# Substitutions in an antibody Fv against a single-stranded DNA-binding protein

The starting design was an antibody Fv, numbered sequentially along each chain: VH: EVQLQESGPSLVKPSQTLSLTCSVTGDSITRLFLSWIRKFPGNKLEYMGYIFLEGNTDYHPSLKSRISITRDTSKNQHYLQLSSVTTEDTATYYCANIDGDYWGEGTLVTVSA VL: DIVLTQSPATLSVTPGDSVSLSCRASQSVSSRLHWYQQKSHESPRLLIKYASALESGIPSRFSGSGSGTDFTLSINSVETEDFGMYFCQQGLELPYTFGGGTKLEIK

Its target was the single-stranded DNA-binding protein of Sciscionella: MNQTVLTVVGNVATDPVLRKTAEQIPVANFRLASTERRFDKELGQWVDGDTLFIAVTSWRKLAERVGETLRTGDPVVVTGKIVTKSFEHEGNMRTVTEMTGYAIGPNIARCSVTVRRANHELEPVEWVPEVAA

A model of the two together, with the target as the first chain:
């Protein structure tokens, strides 16, 4: 019930890696970098602020599209569920914040996009149970 | 500038475990997708496996039962272990990032009695 | 695994000639086809990514084209430093695979 969903605007930081699970389910992983911009009054210009790096996982058709489409540097908007996982590594507790992307698109404020539209009959999007957990 | 350098034994006996180290300078291995690739005699290249930025691994299916890729982020090092080697594992072994723009010099490993 | 078939296996040319190297994939790899050069005693060097994007520092005499299953690397006016092995690699889906290579050699 209390899952955390957010939207991150940024750039693809690593080329997506697409693979299939033992059940032949596509999964793709990439890192997303989101750098804040602030206006510096002394310089009279916008400068970079803090950066968020987050690993994004996508599944099924979205994963296949990610693998075929996204490249390092691409400006994107990602909406998804995030969690922080803890595990022991090399004798220390480590944490990692991960994101499962539900929707991923180009940030059209930062690029030109041509959309290839489907036929007038759209297929239903199958709801994925792991998103509900 | 990022530099990768492989090190380890050049001769390994059959049935032993091949162990190689990739030392990285110029960037943290937590920001690089690193992989191991080998080149057989006859110029065949094979992607062996890689380690995700979070530390998870994915291995070539033909090697999965005998390969291990690990890292030590405090030493900025990336490791390959290949168990139960045979003469068919004789190859030049490279570490590289998955984007393909940084490669180590490669190290020839011969598996021979 | 996605199999990449490169042809010809060997090209013998004179400096100044223009050549084309072929790579055919067993299934579509979209535009996720990359080209490497490897000279004797050197590591592979990335030339072209995404079928046609020339990497920084690579001479403009190199170019790439294609999508789906059929890809071409072209070298306009081969120079003596260009002789060596050329490999294509698919980067769409793990496990990534390489073609068998084309040897470019002096005639």
């Amino acid at each position: 019930m209390n899952q955390t969903v957010l939207t991150v605007v940024g750039n693809v930081a690593t080329d997506p890696v697409l693979r299939k699970t033992a059940e032949q389910i596509p999964v793709a992983n990439f890192r997303l970098a989101s750098t804040e911009r602030r206006f510096d009054k002394e310089l009279g210009q916008w400068v970079d602020g803090d950066t968020l790096f987050i690993a994004v996982t996508s599944w099924r058709k979205l994963a296949e599209r990610v693998g075929e489409t996204l490249r390092t540097g691409d400006p994107v908007v990602v909406t998804g569920k995030i969690v922080t996982k803890s595990f022991e590594h090399e004798g220390n507790m480590r944490t990692v914040t991960e994101m499962t992307g539900y929707a991923i698109g180009p940030n059209i404020a930062r690029c030109s996009v041509t959309v290839r539209r489907a036929n007038h009959e759209l297929e239903p999007v199958e709801w994925v149970p792991e998103v509900a957990a | 500038e990022v530099q990768l350098q492989e090190s380890g034994p050049s001769l390994v006996k059959p049935s032993q475990t091949l162990s190689l180290t990739c030392s990285v300078t110029g960037d943290s291995i937590t920001r690089l997708f690193l992989s191991w690739i080998r080149k057989f005699p006859g110029n065949k290249l094979e992607y062996m496996g890689y380690i995700f930025l979070e530390g998870n691994t994915d291995y070539h299916p033909s090697l999965k039962s005998r390969i291990s890729i690990t890292r030590d982020t405090s030493k900025n090092q990336h490791y390959l272990q290949l168990s139960s080697v045979t003469t068919e594992d004789t190859a030049t072994y490279y570490c590289a990032n998955i984007d393909g723009d940084y490669w180590g010099e490669g190290t020839l490993v011969t598996v021979s009695a | 695994d996605i199999v990449l078939t490169q042809s010809p296996a060997t090209l013998s040319v004179t400096p100044g000639d223009s050549v084309s190297l072929s790579c055919r994939a067993s299934q579509s790899v979209s535009s996720r086809l990359h080209w490497y050069q490897q000279k004797s005693h050197e590591s592979p060097r990335l030339l072209i990514k995404y079928a046609s994007a020339l990497e920084s520092g690579i001479p403009s005499r190199f170019s790439g084209s294609g999508s789906g299953t059929d890809f071409t690397l072209s070298i306009n006016s081969v120079e003596t430093e260009d002789f060596g092995m050329y490999f294509c690699q698919q980067g769409l889906e793990l496990p990534y695979t390489f073609g068998g290579g084309t040897k470019l050699e002096i005639k």

All structures, gains, losses and neutral effects were computed, not measured.

The heavy chain lay against the target's strands, with its Phe33 and Tyr50 on target Val17. Light-chain Leu94 made a backbone hydrogen bond with target Leu18, light-chain Lys49 and Tyr50 engaged target Asp15, and light-chain Arg32 hydrogen-bonded to the target backbone from Gly67 to Leu70.

## Variant 1

In our computational screen, changing light-chain arginine 32 to glycine and tyrosine 96 to glutamine was predicted to weaken binding greatly. No reliable pose emerged. Tyr96 had only grazed the target, so losing Arg32's hydrogen bonds at the end of the target helix seemed the likelier cause.

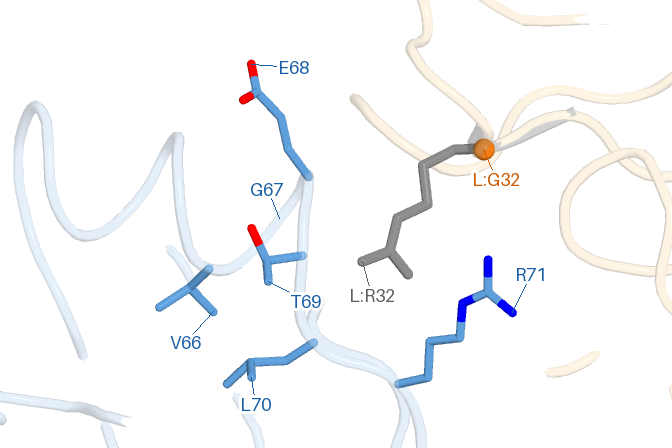
Light-chain arginine 32 (gray) to glycine (orange), overlaid on the parent pose beside target Val66 to Arg71 (blue). Throughout, dashed lines are the polar contacts of just the one model drawn; the text goes by what most predictions agree on, which may be fewer bonds.

## Variant 2

Changing light-chain tyrosine 50 to histidine and leucine 94 to asparagine was expected to make the Fv bind much worse. The complex could not be modelled confidently. Histidine may have fallen short of target Asp15, and polar asparagine may have poorly replaced leucine against target Val17 and Arg19.

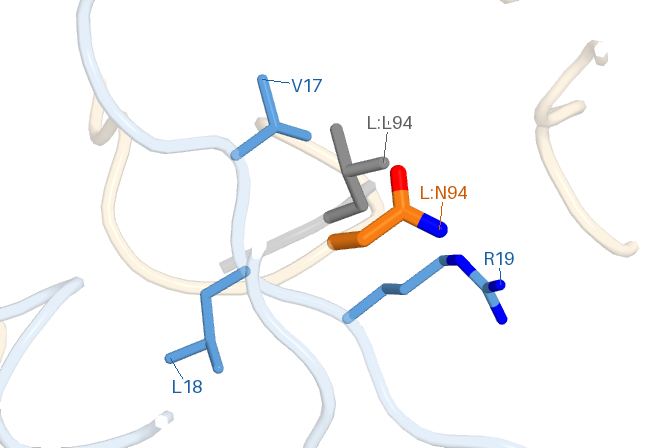
Light-chain leucine 94 to asparagine, overlaid on the parent pose beside target Val17, Leu18 and Arg19.

## Variant 3

The short version for heavy-chain phenylalanine 33 to tyrosine and glutamate 54 to asparagine, with light-chain arginine 32 to lysine: better predicted binding. Tyr33 kept target Thr14 and exchanged target Val17 for Arg31. Asn54 left target Val96 to hydrogen-bond with target Glu98, which glutamate might have repelled. Lys32 still reached the target backbone at Gly67 and Leu70. All three entered the parent sequence, their separate contributions unknown.

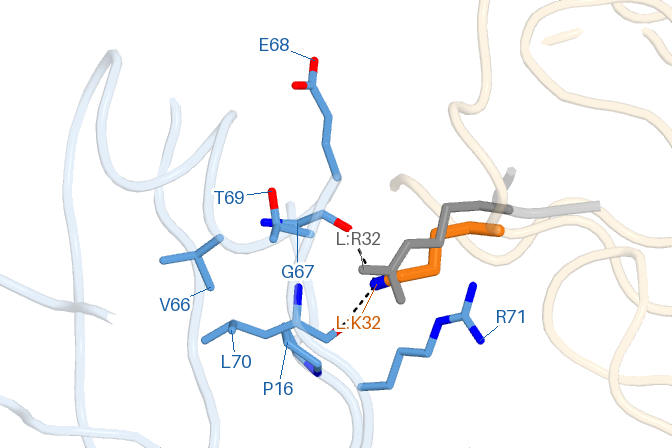
Light-chain arginine 32 to lysine, with target Pro16 and Val66 to Arg71.

## Variant 4

Changing heavy-chain arginine 31 to asparagine and leucine 53 to proline was predicted to strengthen binding. Neither position made firm contact before or after, so the contacts explained little. Nearby, heavy-chain Tyr33 gained target Val17, while heavy-chain Phe52 lost target Asn29. This variant became the parent sequence.

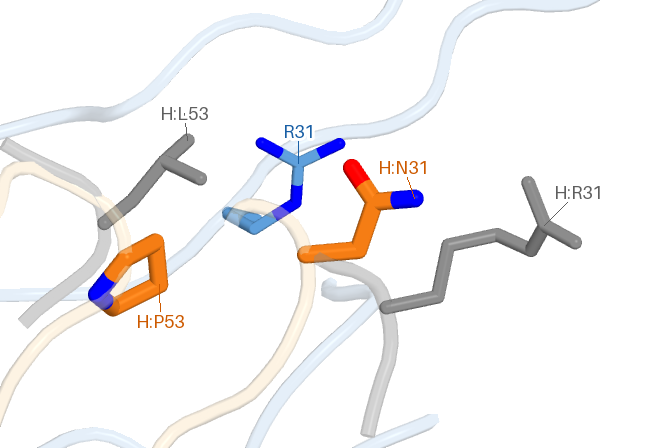
Heavy-chain arginine 31 to asparagine and leucine 53 to proline, with target Arg31.

## Variant 5

Changing heavy-chain tyrosine 33 to tryptophan and light-chain leucine 92 to valine made the modelled Fv bind worse. Tryptophan kept target Val17 but traded Thr14 for Asn29, and the shorter valine lost its packing against target Glu68. Either shift could have been responsible.

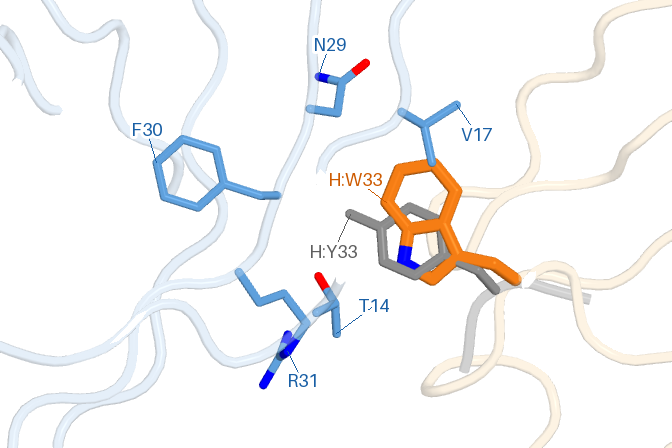
Heavy-chain tyrosine 33 to tryptophan, with target Thr14, Val17 and Asn29.

## Variant 6

For heavy-chain phenylalanine 52 to isoleucine and light-chain lysine 49 to arginine, the prediction was worse binding. Isoleucine gave up the ring's packing against target Val17 and Arg19. Arginine, although still positive, did not keep the salt bridge to target Asp15, suggesting that this pairing depended on geometry.

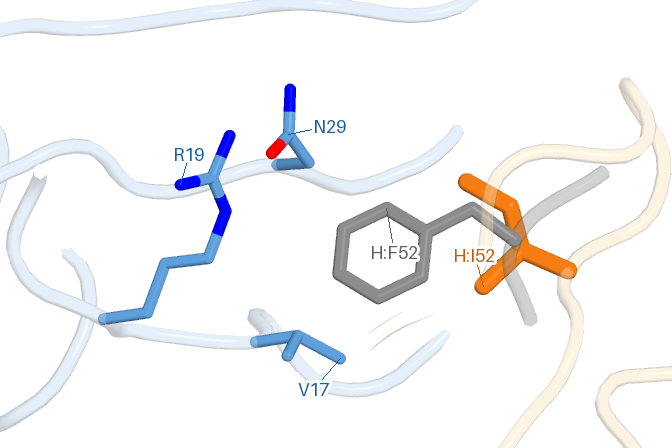
Heavy-chain phenylalanine 52 to isoleucine, with target Val17, Arg19 and Asn29.

## Variant 7

In our screen, changing light-chain serine 31 to glycine and tyrosine 50 to alanine was predicted to weaken binding. Ser31 had hydrogen-bonded to target Arg71, while Tyr50 had hydrogen-bonded to target Asp15 and rested against both residues. Their replacements merely brushed Arg71, probably leaving this patch poorly covered.

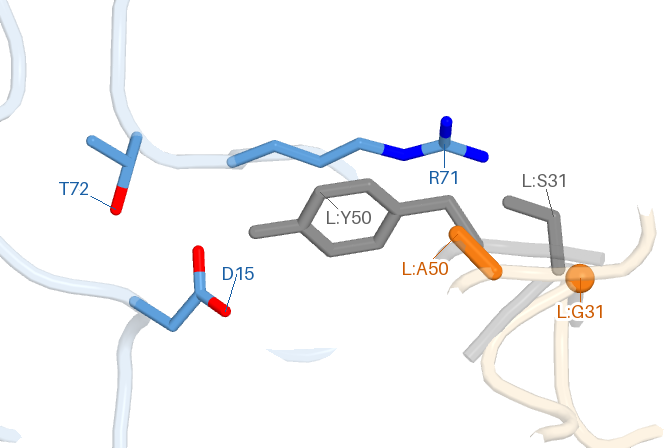
Light-chain tyrosine 50 to alanine and serine 31 to glycine, with target Asp15, Arg71 and Thr72.

## Variant 8

Heavy-chain aspartate 99 to asparagine, with light-chain serine 30 to arginine and tyrosine 50 to serine, was expected to make the Fv bind worse. Asn99 removed a negative charge beside target Asp15, and Arg30 replaced a hydrogen bond to target Glu68's backbone with a salt bridge. Ser50, however, lost the hydrogen bond to Asp15, which may have outweighed the better charge pairing.

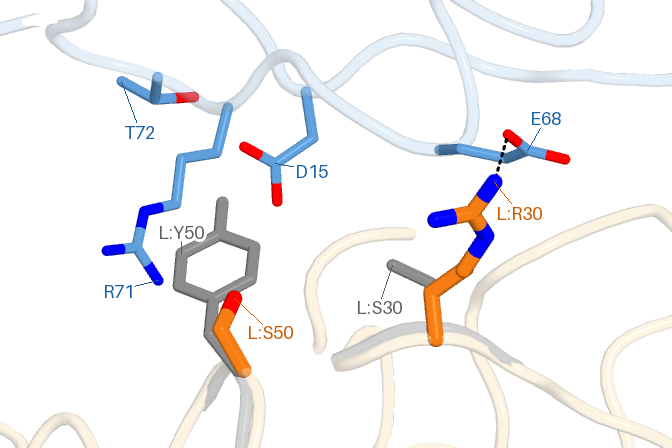
Light-chain tyrosine 50 to serine and serine 30 to arginine, with target Asp15, Glu68 and Arg71.

## Variant 9

The short version for heavy-chain asparagine 31 to arginine and tyrosine 33 to phenylalanine: little predicted change. The restored arginine packed against target Arg31 despite their like charges, and phenylalanine kept target Val17 while trading Thr14 for Asn29. These reversions hinted that the earlier gains owed more to the accompanying substitutions. The parent sequence stayed.

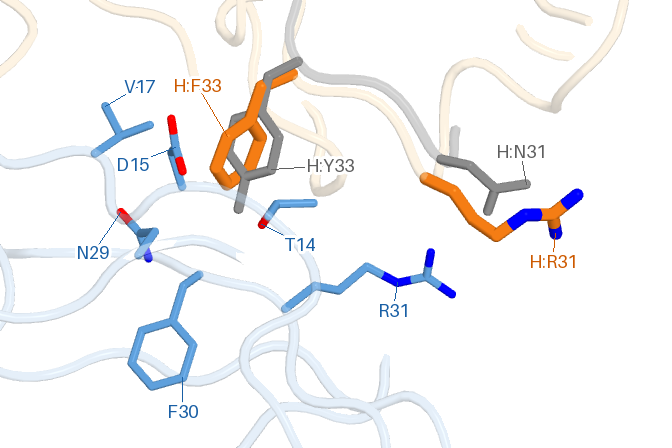
Heavy-chain tyrosine 33 to phenylalanine and asparagine 31 to arginine, with target Thr14, Val17, Asn29 and Arg31.

## Variant 10

Changing heavy-chain tyrosine 33 to phenylalanine and glycine 55 to aspartate was predicted to leave binding essentially unchanged. Phenylalanine kept target Thr14 and Val17 and added Asn29, again suggesting a dispensable hydroxyl. Asp55 made a new hydrogen bond to target His89, without net benefit. Neither was kept.

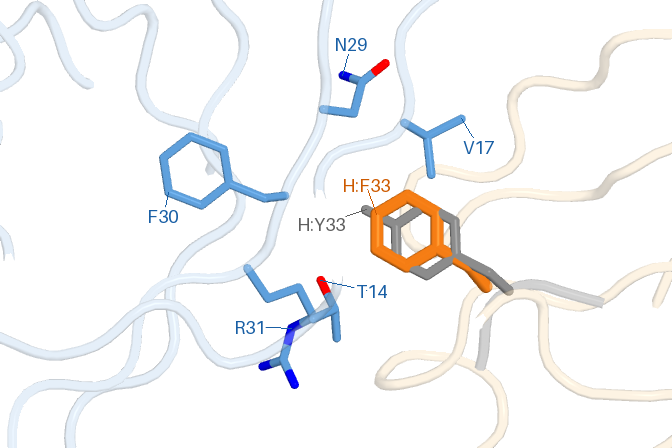
Heavy-chain tyrosine 33 to phenylalanine, with target Thr14, Val17 and Asn29.

## Variant 11

Changing heavy-chain threonine 30 to asparagine and light-chain serine 30 to aspartate made the modelled Fv bind far worse. Its placement became uncertain. The threonine had made no lasting contact, whereas the serine had sat against target Glu68 and hydrogen-bonded to its backbone, so repulsion between carboxylates was a plausible cause.

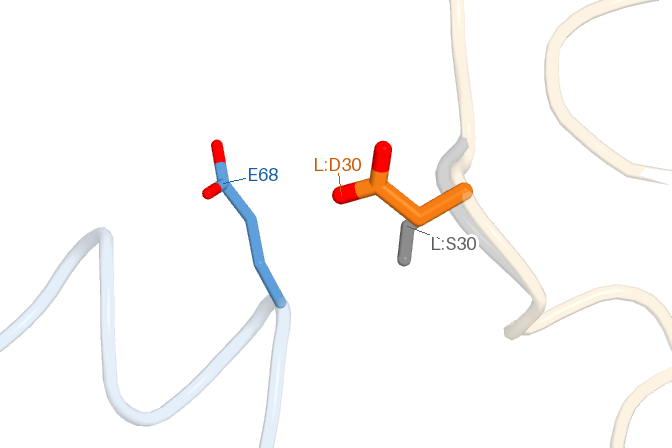
Light-chain serine 30 to aspartate, overlaid on the parent pose beside target Glu68.

## Variant 12

For heavy-chain aspartate 99 to tyrosine and light-chain lysine 49 to arginine, the prediction was similar binding. Tyr99 removed the like charge beside target Asp15, hydrogen-bonded to its backbone and packed against it and target Val17. Arg49 again lost the salt bridge, so the effects may have cancelled. Neither was carried forward.

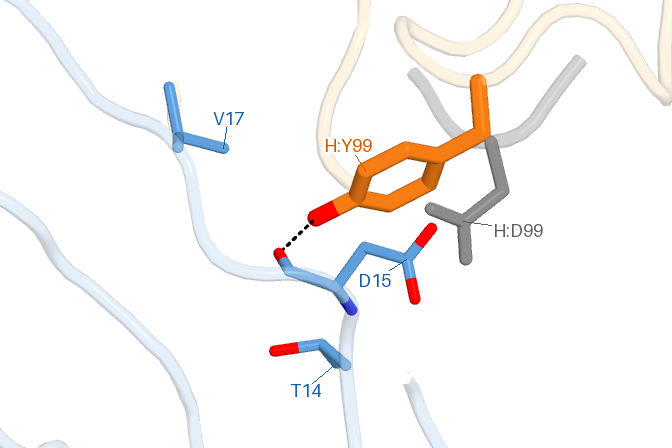
Heavy-chain aspartate 99 to tyrosine, with target Thr14, Asp15 and Val17.

## Variant 13

In our screen, changing heavy-chain aspartate 99 to serine and light-chain glutamate 93 to leucine was predicted to strengthen binding. Ser99 offered target Asp15 a hydrogen bond in place of a like charge, this time with light-chain Lys49 and Tyr50 intact. Leu93 extended the packing from target Leu18 to Arg19. Either could have helped, and both joined the parent sequence.

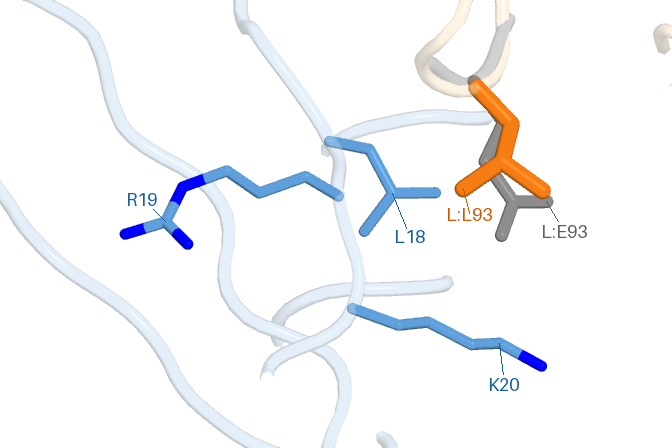
Light-chain glutamate 93 to leucine, with target Leu18, Arg19 and Lys20.

## Variant 14

With heavy-chain aspartate 58 to tyrosine and light-chain serine 31 to aspartate, the Fv was expected to bind about the same. Two glancing contacts became closer: Tyr58 packed against target Arg19, and Asp31 formed a salt bridge with target Arg71. Light-chain Lys32 also ended up near that arginine, a possible offsetting repulsion. The parent sequence stayed.

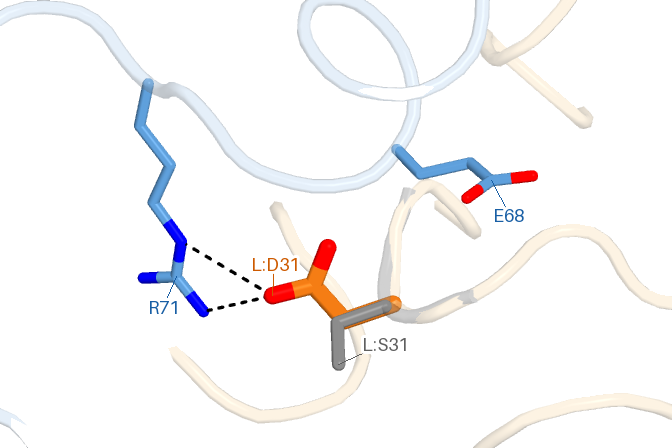
Light-chain serine 31 to aspartate, with target Glu68 and Arg71.

## Variant 15

The short version for heavy-chain serine 99 to lysine, with light-chain leucine 92 to phenylalanine and leucine 94 to phenylalanine: much worse predicted binding. Lys99 lost contact with target Asp15 despite its complementary charge. Phe92 added target Leu18 to its contacts, while Phe94 kept its backbone hydrogen bond but lost packing against target Val17 and Arg19. Heavy-chain Ile98 also left Val17, suggesting that the added bulk fitted poorly.

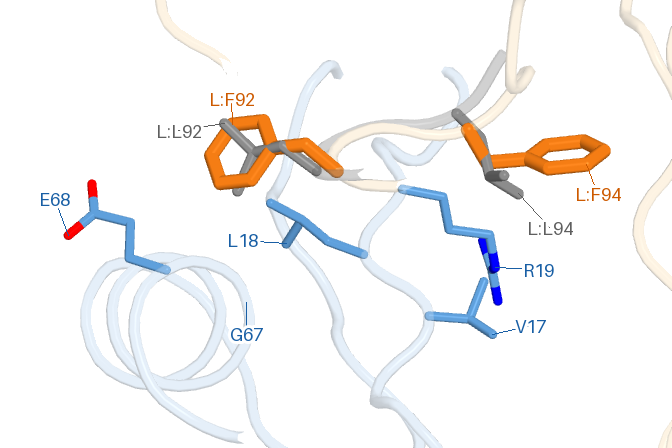
Light-chain leucines 92 and 94 to phenylalanine, with target Val17 to Arg19, Gly67 and Glu68.

## Variant 16

Heavy-chain isoleucine 98 to asparagine, with light-chain serine 31 to aspartate and alanine 53 to valine, was predicted to leave binding roughly unchanged. Asp31 again paired with target Arg71, which Val53 only skimmed. Asn98 loosened the packing against target Val17, and heavy-chain Ser99 lost its hydrogen bond to target Asp15, perhaps balancing the gain. None was kept.

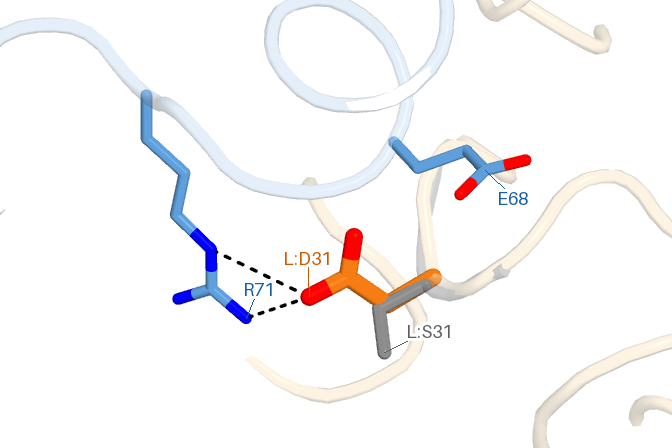
Light-chain serine 31 to aspartate, beside target Glu68 and Arg71.

## What the predictions favored

Variant 13 was the best design, with a confidently modelled interface and far better predicted binding than the start. It carried heavy-chain Asn31, Tyr33, Pro53, Asn54 and Ser99, plus light-chain Lys32 and Leu93.

Final sequence: VH: EVQLQESGPSLVKPSQTLSLTCSVTGDSITNLYLSWIRKFPGNKLEYMGYIFPNGNTDYHPSLKSRISITRDTSKNQHYLQLSSVTTEDTATYYCANISGDYWGEGTLVTVSA VL: DIVLTQSPATLSVTPGDSVSLSCRASQSVSSKLHWYQQKSHESPRLLIKYASALESGIPSRFSGSGSGTDFTLSINSVETEDFGMYFCQQGLLLPYTFGGGTKLEIK

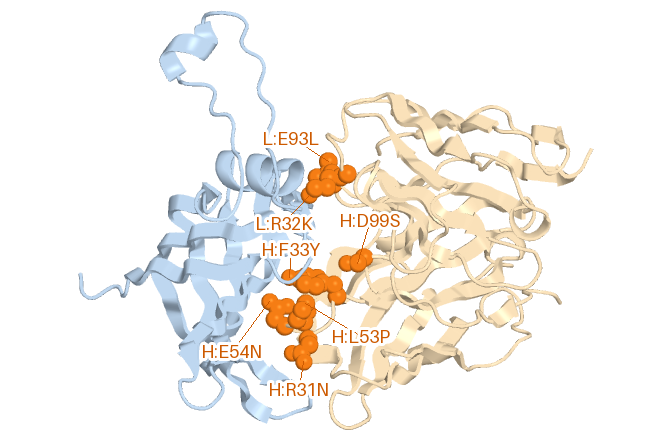
The final complex, with the target pale blue, the binder pale orange and side chains differing from the start as orange spheres.

Substitutions always came in groups, so individual preferences remained inferences. Along target Val17 to Arg19, the predictions favored hydrophobic cover: tyrosine or phenylalanine at heavy-chain 33, and leucines at light-chain 93 and 94. Around target Asp15, they favored light-chain Lys49 and Tyr50, with a neutral hydrogen-bond donor such as serine at heavy-chain 99. At target Gly67 to Leu70, they favored light-chain Ser30 and Leu92, with a long, positive side chain at light-chain 32 to reach the backbone.

Variants adding a salt bridge to target Glu68 or Arg71 brought no net predicted gain. The choices to avoid were those in the disfavored variants, chiefly an acid at light-chain 30, glycine at light-chain 32, smaller residues at light-chain 50, polar or aromatic replacements for light-chain Leu94, and lysine at heavy-chain 99.